Designing a minibinder for an HTH hxlR-type domain-containing protein

The target is an HTH hxlR-type domain-containing protein from Actinomycetes.

Target sequence: MTDPAARFDPVCPSGIAPIRIGDKWTAMVISLLAQEPMRYSTIRAQIGPVTAKVLTTALRDLERDGFVARTEHPGPPRSVHYALTELGRTLLPAIALAVRWAHDHLGAMLDAQEAYDREHARQGRVDLR

Starting binder sequence: MTEKQKKGHKLFNDFRAKMQVKENQLEEAQKSGAPYEKIRKIKLEMLDIQAAFVNALERILAE

The two are predicted to dock like this:
């Protein structure tokens, strides 16, 4: 039995990059940390209305993938900082390229989706949901 | 805080505020069943904001 999700190549850019880099919070964290290392509370304050669970998950995933380093500094008080790694910094041009591509081509992609949905709508207005 | 850091924080804050306005507009348009052309326009405006942000960020980081 084949799970559709099991068909994704984990090293394929569409399977990794669009899910993680295209995620709203992930790209914002990367862009913010490009400026300087930051504490969790500073990141949350700068990004705005994000739940702690969503931000913690994004930071954990970035750390697991080697894009962000979490560094604990002992002393009173203890502090934890997040910073882009050298590998993480390589994502900045990729994010910019993806945004520029979307800026140039999203209109055509949306039109193609609408045409497809109109042609294949048999049980409702999928493009209106 | 350095002048470069001040620029970066202001850039990020301005980007986030503009995006939140557009996100609210998109959500309301989708909930109200707005026509495709309206949804399309809002999404393209969001891309304009995102593109301006990444271009400006690159300039700040290159300084």
């Amino acid at each position: 039995m084949t799970d559709p999700a099991a068909r994704f190549d984990p090293v394929c850019p569409s399977g990794i990059a669009p899910i993680r880099i295209g995620d709203k919070w992930t790209a914002m964290v990367i862009s913010l940390l490009a400026q300087e290392p930051m504490r969790y509370s500073t990141i949350r304050a700068q990004i705005g209305p994000v739940t702690a669970k969503v931000l913690t998950t994004a930071l954990r995933d970035l750390e697991r993938d080697g894009f962000v380093a979490r560094t604990e500094h002992p002393g009173p008080p203890r502090s934890v900082h997040y910073a882009l790694t050298e590998l993480g910094r390589t994502l900045l041009p990729a994010i910019a390229l993806a945004v520029r591509w979307a800026h140039d081509h999203l209109g055509a992609m949306l039109d193609a989706q609408e045409a497809y949905d109109r042609e294949h709508a048999r049980q409702g207005r999928v493009d209106l949901r | 805080m350095t002048e470069k850091q001040k620029k970066g924080h202001k850039l990020f804050n301005d980007f986030r505020a503009k995006m939140q306005v557009k996100e609210n507009q998109l959500e309301e348009a989708q909930k109200s069943g707005a026509p495709y052309e309206k949804i399309r326009k809002i999404k393209l405006e969001m891309l304009d904001i995102q593109a301006a942000f990444v271009n400006a960020l690159e300039r700040i980081l290159a300084e």

All structures and binding effects described here are inferred by computation, not observed in experiments.

Round 1. If we introduce Y36K, what we see is far looser predicted binding. Y36, on the binder's second helix, packs against target L110 and E114 and hydrogen-bonds to the D111 side chain and the backbone of L110 and D111. With lysine, no reliable complex is modelled. A flexible chain probably cannot replace the ring and hydroxyl, even near acidic residues.

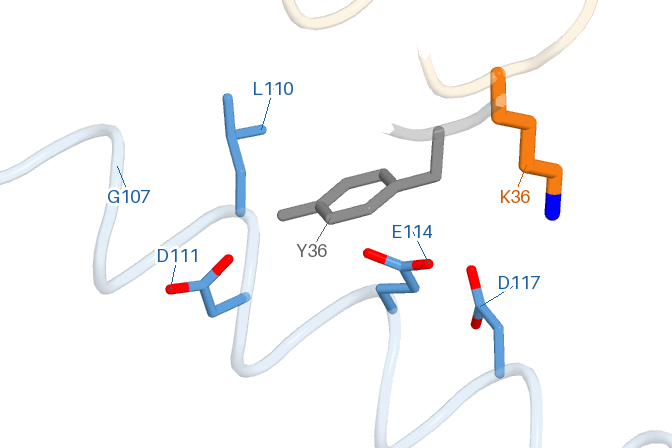
Y36K beside target L110, D111 and E114, with the old side chain gray, the new one orange and target residues blue. The close-ups each come from a single predicted structure, whose polar contacts are dashed; the text counts only contacts that most of the models share.

Round 2. Relative to the baseline, R40A with L47F seems to strongly disfavor complex formation in the model. R40 originally touches target G107 and forms a salt bridge with D111, while L47 lies against target A102, H103 and L106. The variant has no dependable pose. The missing charge, the rigid ring or both could be responsible.

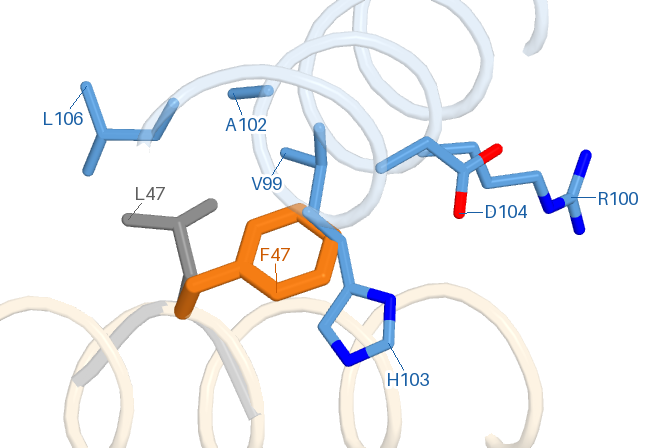
L47F, laid onto the earlier design's pose, near target A102, H103 and L106.

Round 3. Incorporating D48N is predicted to reduce affinity. Both aspartate and asparagine hydrogen-bond to target H103 from the second helix, so the contacts do not explain the loss.

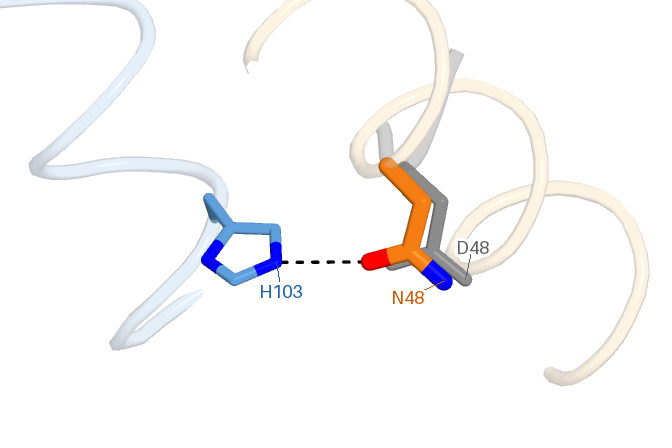
D48N beside target H103.

Round 4. We compute E23I with Y36F against the baseline, and the outcome is negative for binding. On the first helix, position 23 loses its salt bridge to target K24. F36 still packs on target L110 and E114 but has no hydroxyl for hydrogen bonding, and other first-helix contacts shift. Either polar loss could matter.

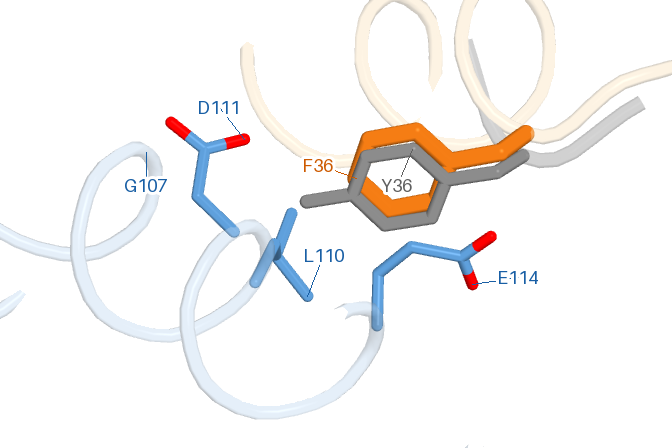
Y36F near target L110, D111 and E114.

Round 5. If we introduce Q30E and E58V, the model gives looser binding. Position 30 makes no lasting target contact before or after. Valine gives up E58's salt bridge to target R100 and only grazes A96, and binder Q5 loses its hydrogen bond to target E36. The broken bridge is a plausible cause, though it is not tested alone.

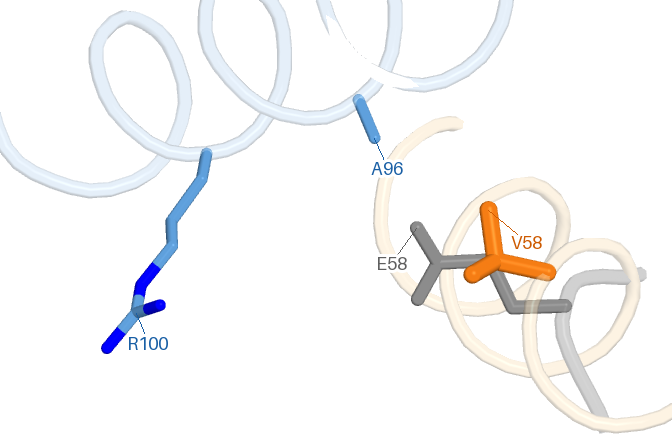
E58V near target A96 and R100.

Round 6. Relative to the baseline, Q30K seems to leave predicted complex formation essentially unaffected. Neither side chain engages the target steadily, which probably explains the tolerance. We keep Q30.

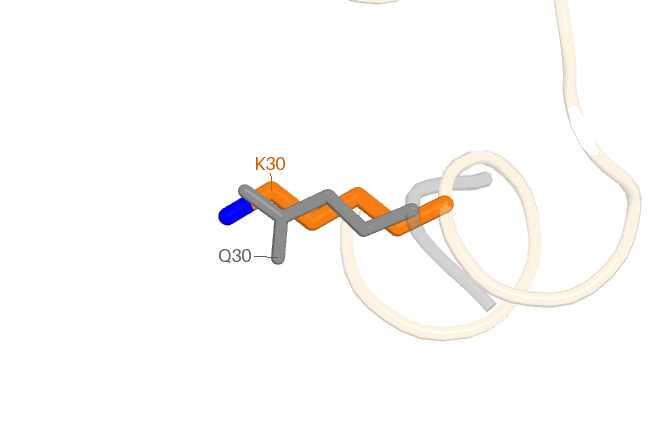
Q30K, with no target residue close enough to be drawn.

Round 7. Incorporating F12M is expected to reduce affinity sharply. F12, on the first helix, sits against target M28, L32, Q46 and I47, and with methionine the model finds no convincing complex. This largely nonpolar patch appears to need a broad, rigid ring as well as hydrophobicity.

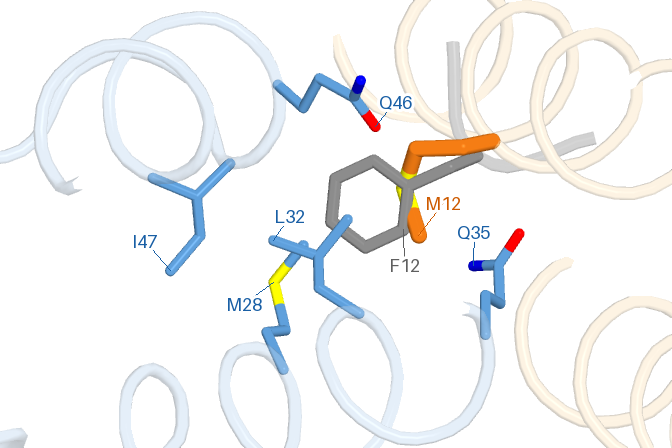
F12M among target M28, L32, Q46 and I47.

Round 8. Computed against the baseline, E58W is strongly negative for binding. Tryptophan cannot form the salt bridge with target R100, and no trustworthy pose remains. Together with the valine variant, this suggests that the site prefers a carboxylate to a nonpolar group.

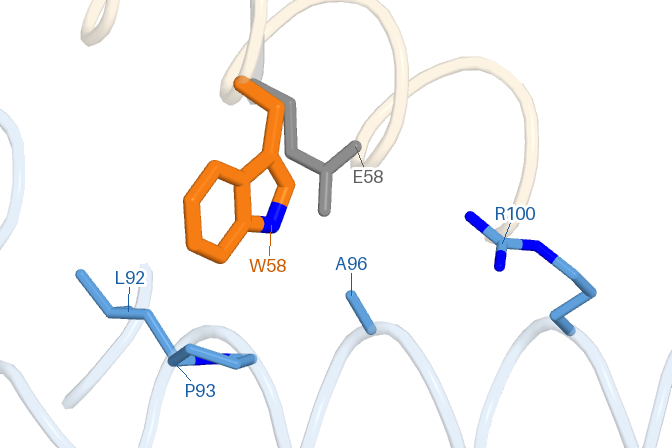
E58W near target L92, A96 and R100.

Round 9. If we introduce R40E and Q50I, we see much looser predicted binding. Q50 only brushes target V99, whereas R40 pairs with target D111. The variant cannot be placed reliably. Putting one acid opposite another is a likely problem, though isoleucine may contribute.

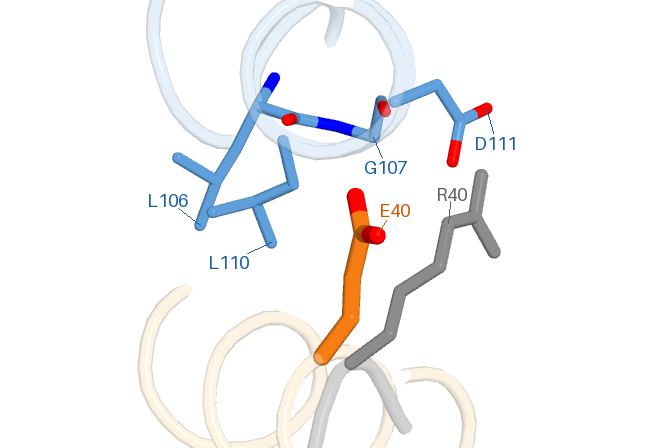
R40E, laid onto the earlier design's pose, near target G107 and D111.

Round 10. Relative to the baseline, R40F seems to heavily disfavor the modelled complex. No credible pose survives, and this time position 40 changes alone. All three variants lacking this arginine fare similarly, which points to its salt bridge with target D111.

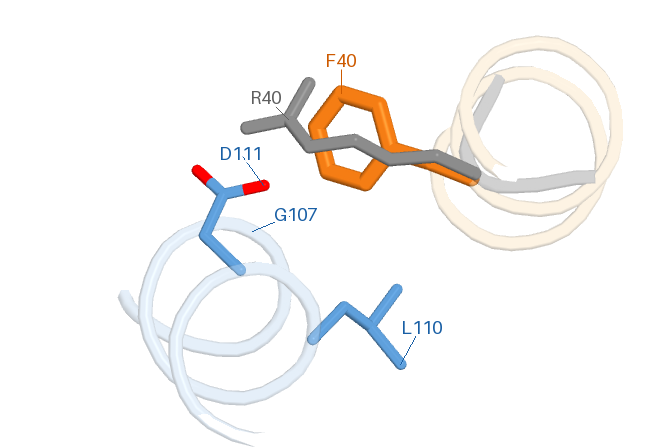
R40F, laid onto the earlier design's pose, near target G107, L110 and D111.

Round 11. Incorporating R16E is predicted to lower affinity. Arginine rests on target I47, while glutamate lies against G48 and P49 instead. Binder H9 also loses hydrogen bonds to target Q35 and E36, so the mutation may unsettle how the first helix sits.

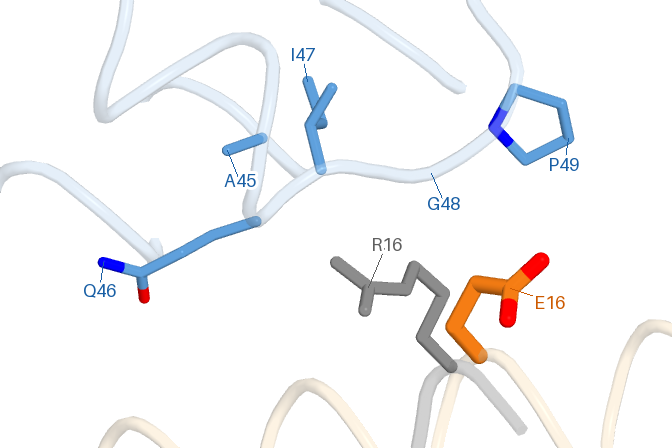
R16E near target I47, G48 and P49.

Round 12. We compute F12W with A51L against the baseline, and the outcome is positive for binding. Tryptophan keeps phenylalanine's partners, adds target S31, and hydrogen-bonds to the backbone and side chain of Q46. Leucine reaches target R100 as well as the H103 that alanine touches. Fuller packing may outweigh binder H9's lost bonds to target Q35 and Q46, but we cannot divide the credit. Both mutations enter the baseline.

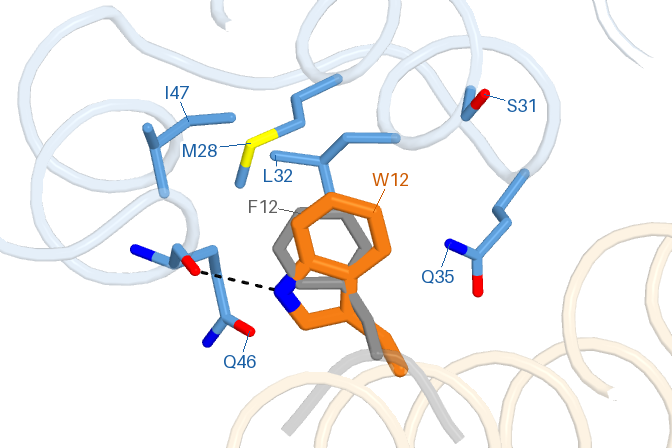
F12W among target M28, S31, L32, Q46 and I47.

Round 13. If we introduce D48S, predicted binding holds about steady. Serine loses the hydrogen bond and scarcely meets target H103, while binder L51 gains contact with target V99. Neither the bond nor the charge looks essential on this baseline, leaving the earlier asparagine result unexplained. D48 stays.

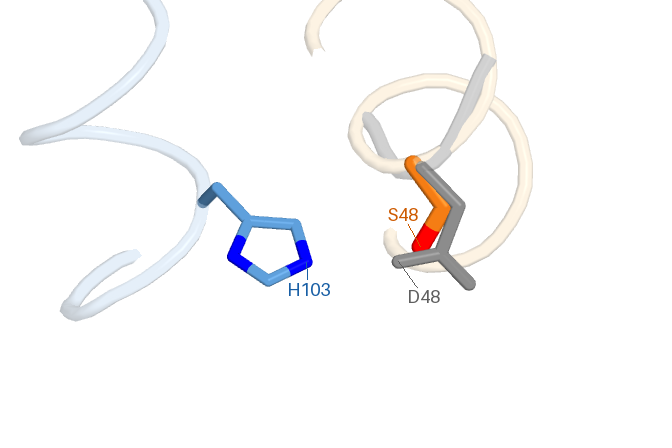
D48S beside target H103.

Round 14. Relative to the baseline, R16M seems to disfavor complex formation in the model. R16 now packs on target M28 and hydrogen-bonds to the backbone of I47. Methionine touches both residues but cannot donate that bond. Glutamate is no donor either, so arginine's long, positively charged donor chain probably suits this spot.

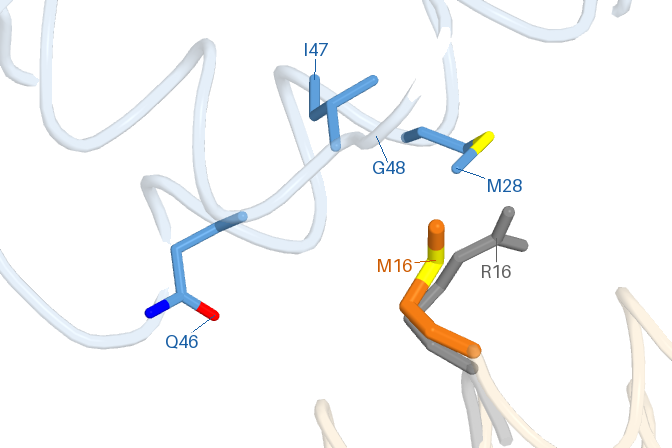
R16M near target M28 and I47.

Round 15. Incorporating W12F and R16M is expected to reduce affinity. Phenylalanine gives up the contact with target S31 and the hydrogen bonds to Q46, and methionine touches only target I47. Because R16M is already unfavorable alone, this does not establish what tryptophan contributes.

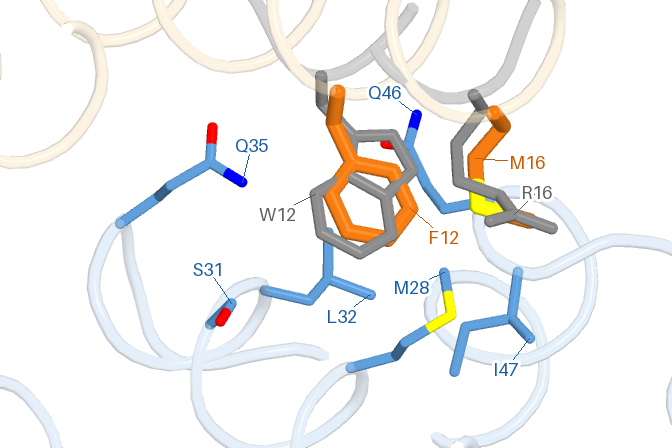
W12F and R16M near target M28, S31, Q46 and I47.

Round 16. Computed against the baseline, L47M with Q50K is positive for binding. Methionine retains leucine's contacts with target A102, H103 and L106 and extends to V99. Lysine, like glutamine, only skims target V99. A flexible nonpolar chain may fit this helical surface better, though lysine's share is unknown. Both mutations are carried forward.

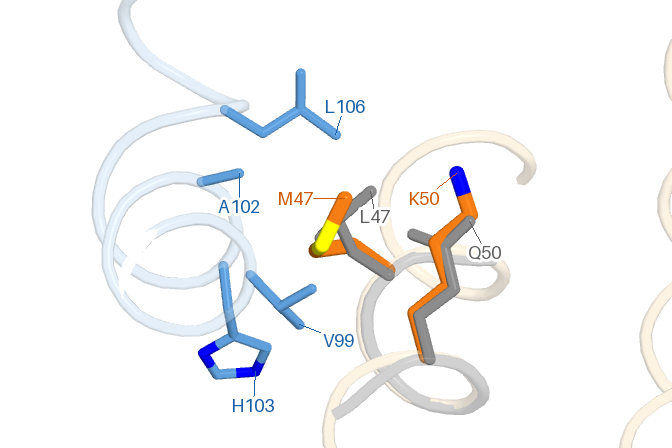
L47M and Q50K near target V99, A102, H103 and L106.

Round 17. If we introduce L57Q, what we see is tighter predicted binding. Late in the second helix, leucine packs on target S31 and Q35. Glutamine instead hydrogen-bonds to the S31 backbone, and binder H9 gains packing on target E36. An amide apparently suits these polar neighbors better, and Q57 joins the baseline.

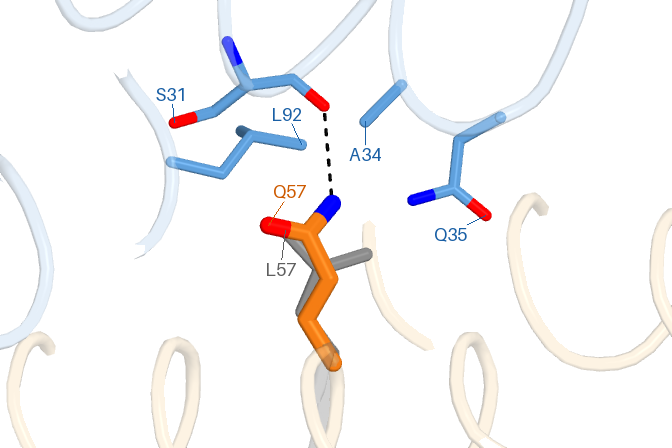
L57Q near target S31 and Q35.

Round 18. Relative to the baseline, M47R seems to strongly disfavor the predicted complex. Arginine keeps target A102 and L106 but loses V99 and H103, and binder D48 no longer hydrogen-bonds to H103. A charged group probably sits poorly on this mostly nonpolar surface, so we keep M47.

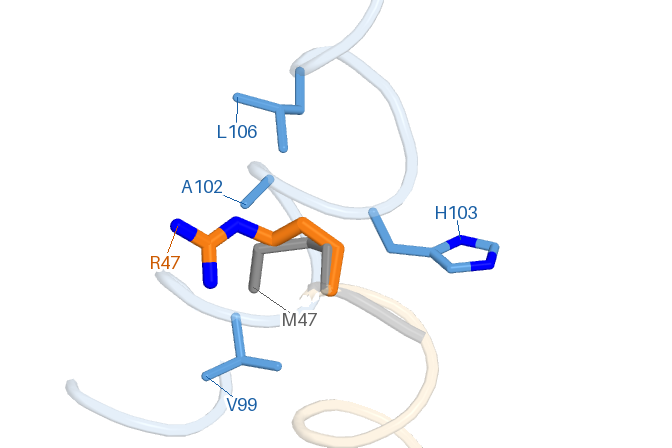
M47R near target V99, A102, H103 and L106.

The best design is the one from round 17, carrying F12W, L47M, Q50K, A51L and L57Q. It is predicted to bind far better than the starting design, and its interface is modelled with confidence.

Final binder sequence: MTEKQKKGHKLWNDFRAKMQVKENQLEEAQKSGAPYEKIRKIKLEMMDIKLAFVNAQERILAE

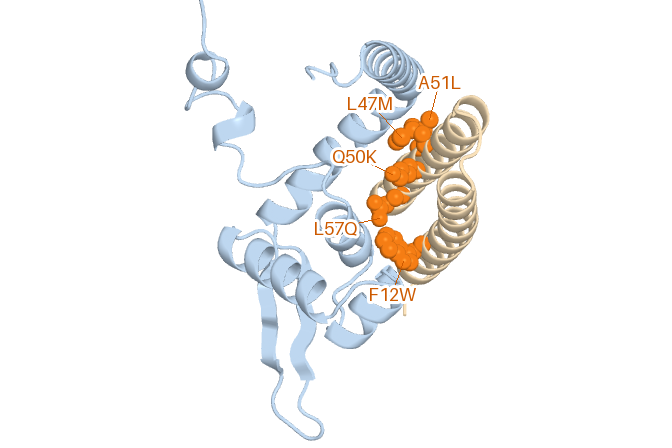
The final complex, with the target pale blue, the binder pale orange and side chains that differ from the start as orange spheres.

On the binder's first helix, the predictions favor a large aromatic residue at position 12, covering target M28, L32, Q46 and I47, and arginine at 16, donating a hydrogen bond to the target's I47 backbone.

On the second helix, they favor a nonpolar center, with M47, L51 and V54 along the target helix from A96 to L106. Polar residues flank it. Binder Y36 and R40 engage target D111, binder E58 pairs with target R100, and binder Q57 bonds to the target's S31 backbone. Position 30 tolerates lysine, and position 48 tolerates serine but not asparagine.

The changes to avoid, according to the predictions, are removing the ring at 12 or 36, replacing the arginine at 16 or 40, making 58 nonpolar, and putting arginine at 47.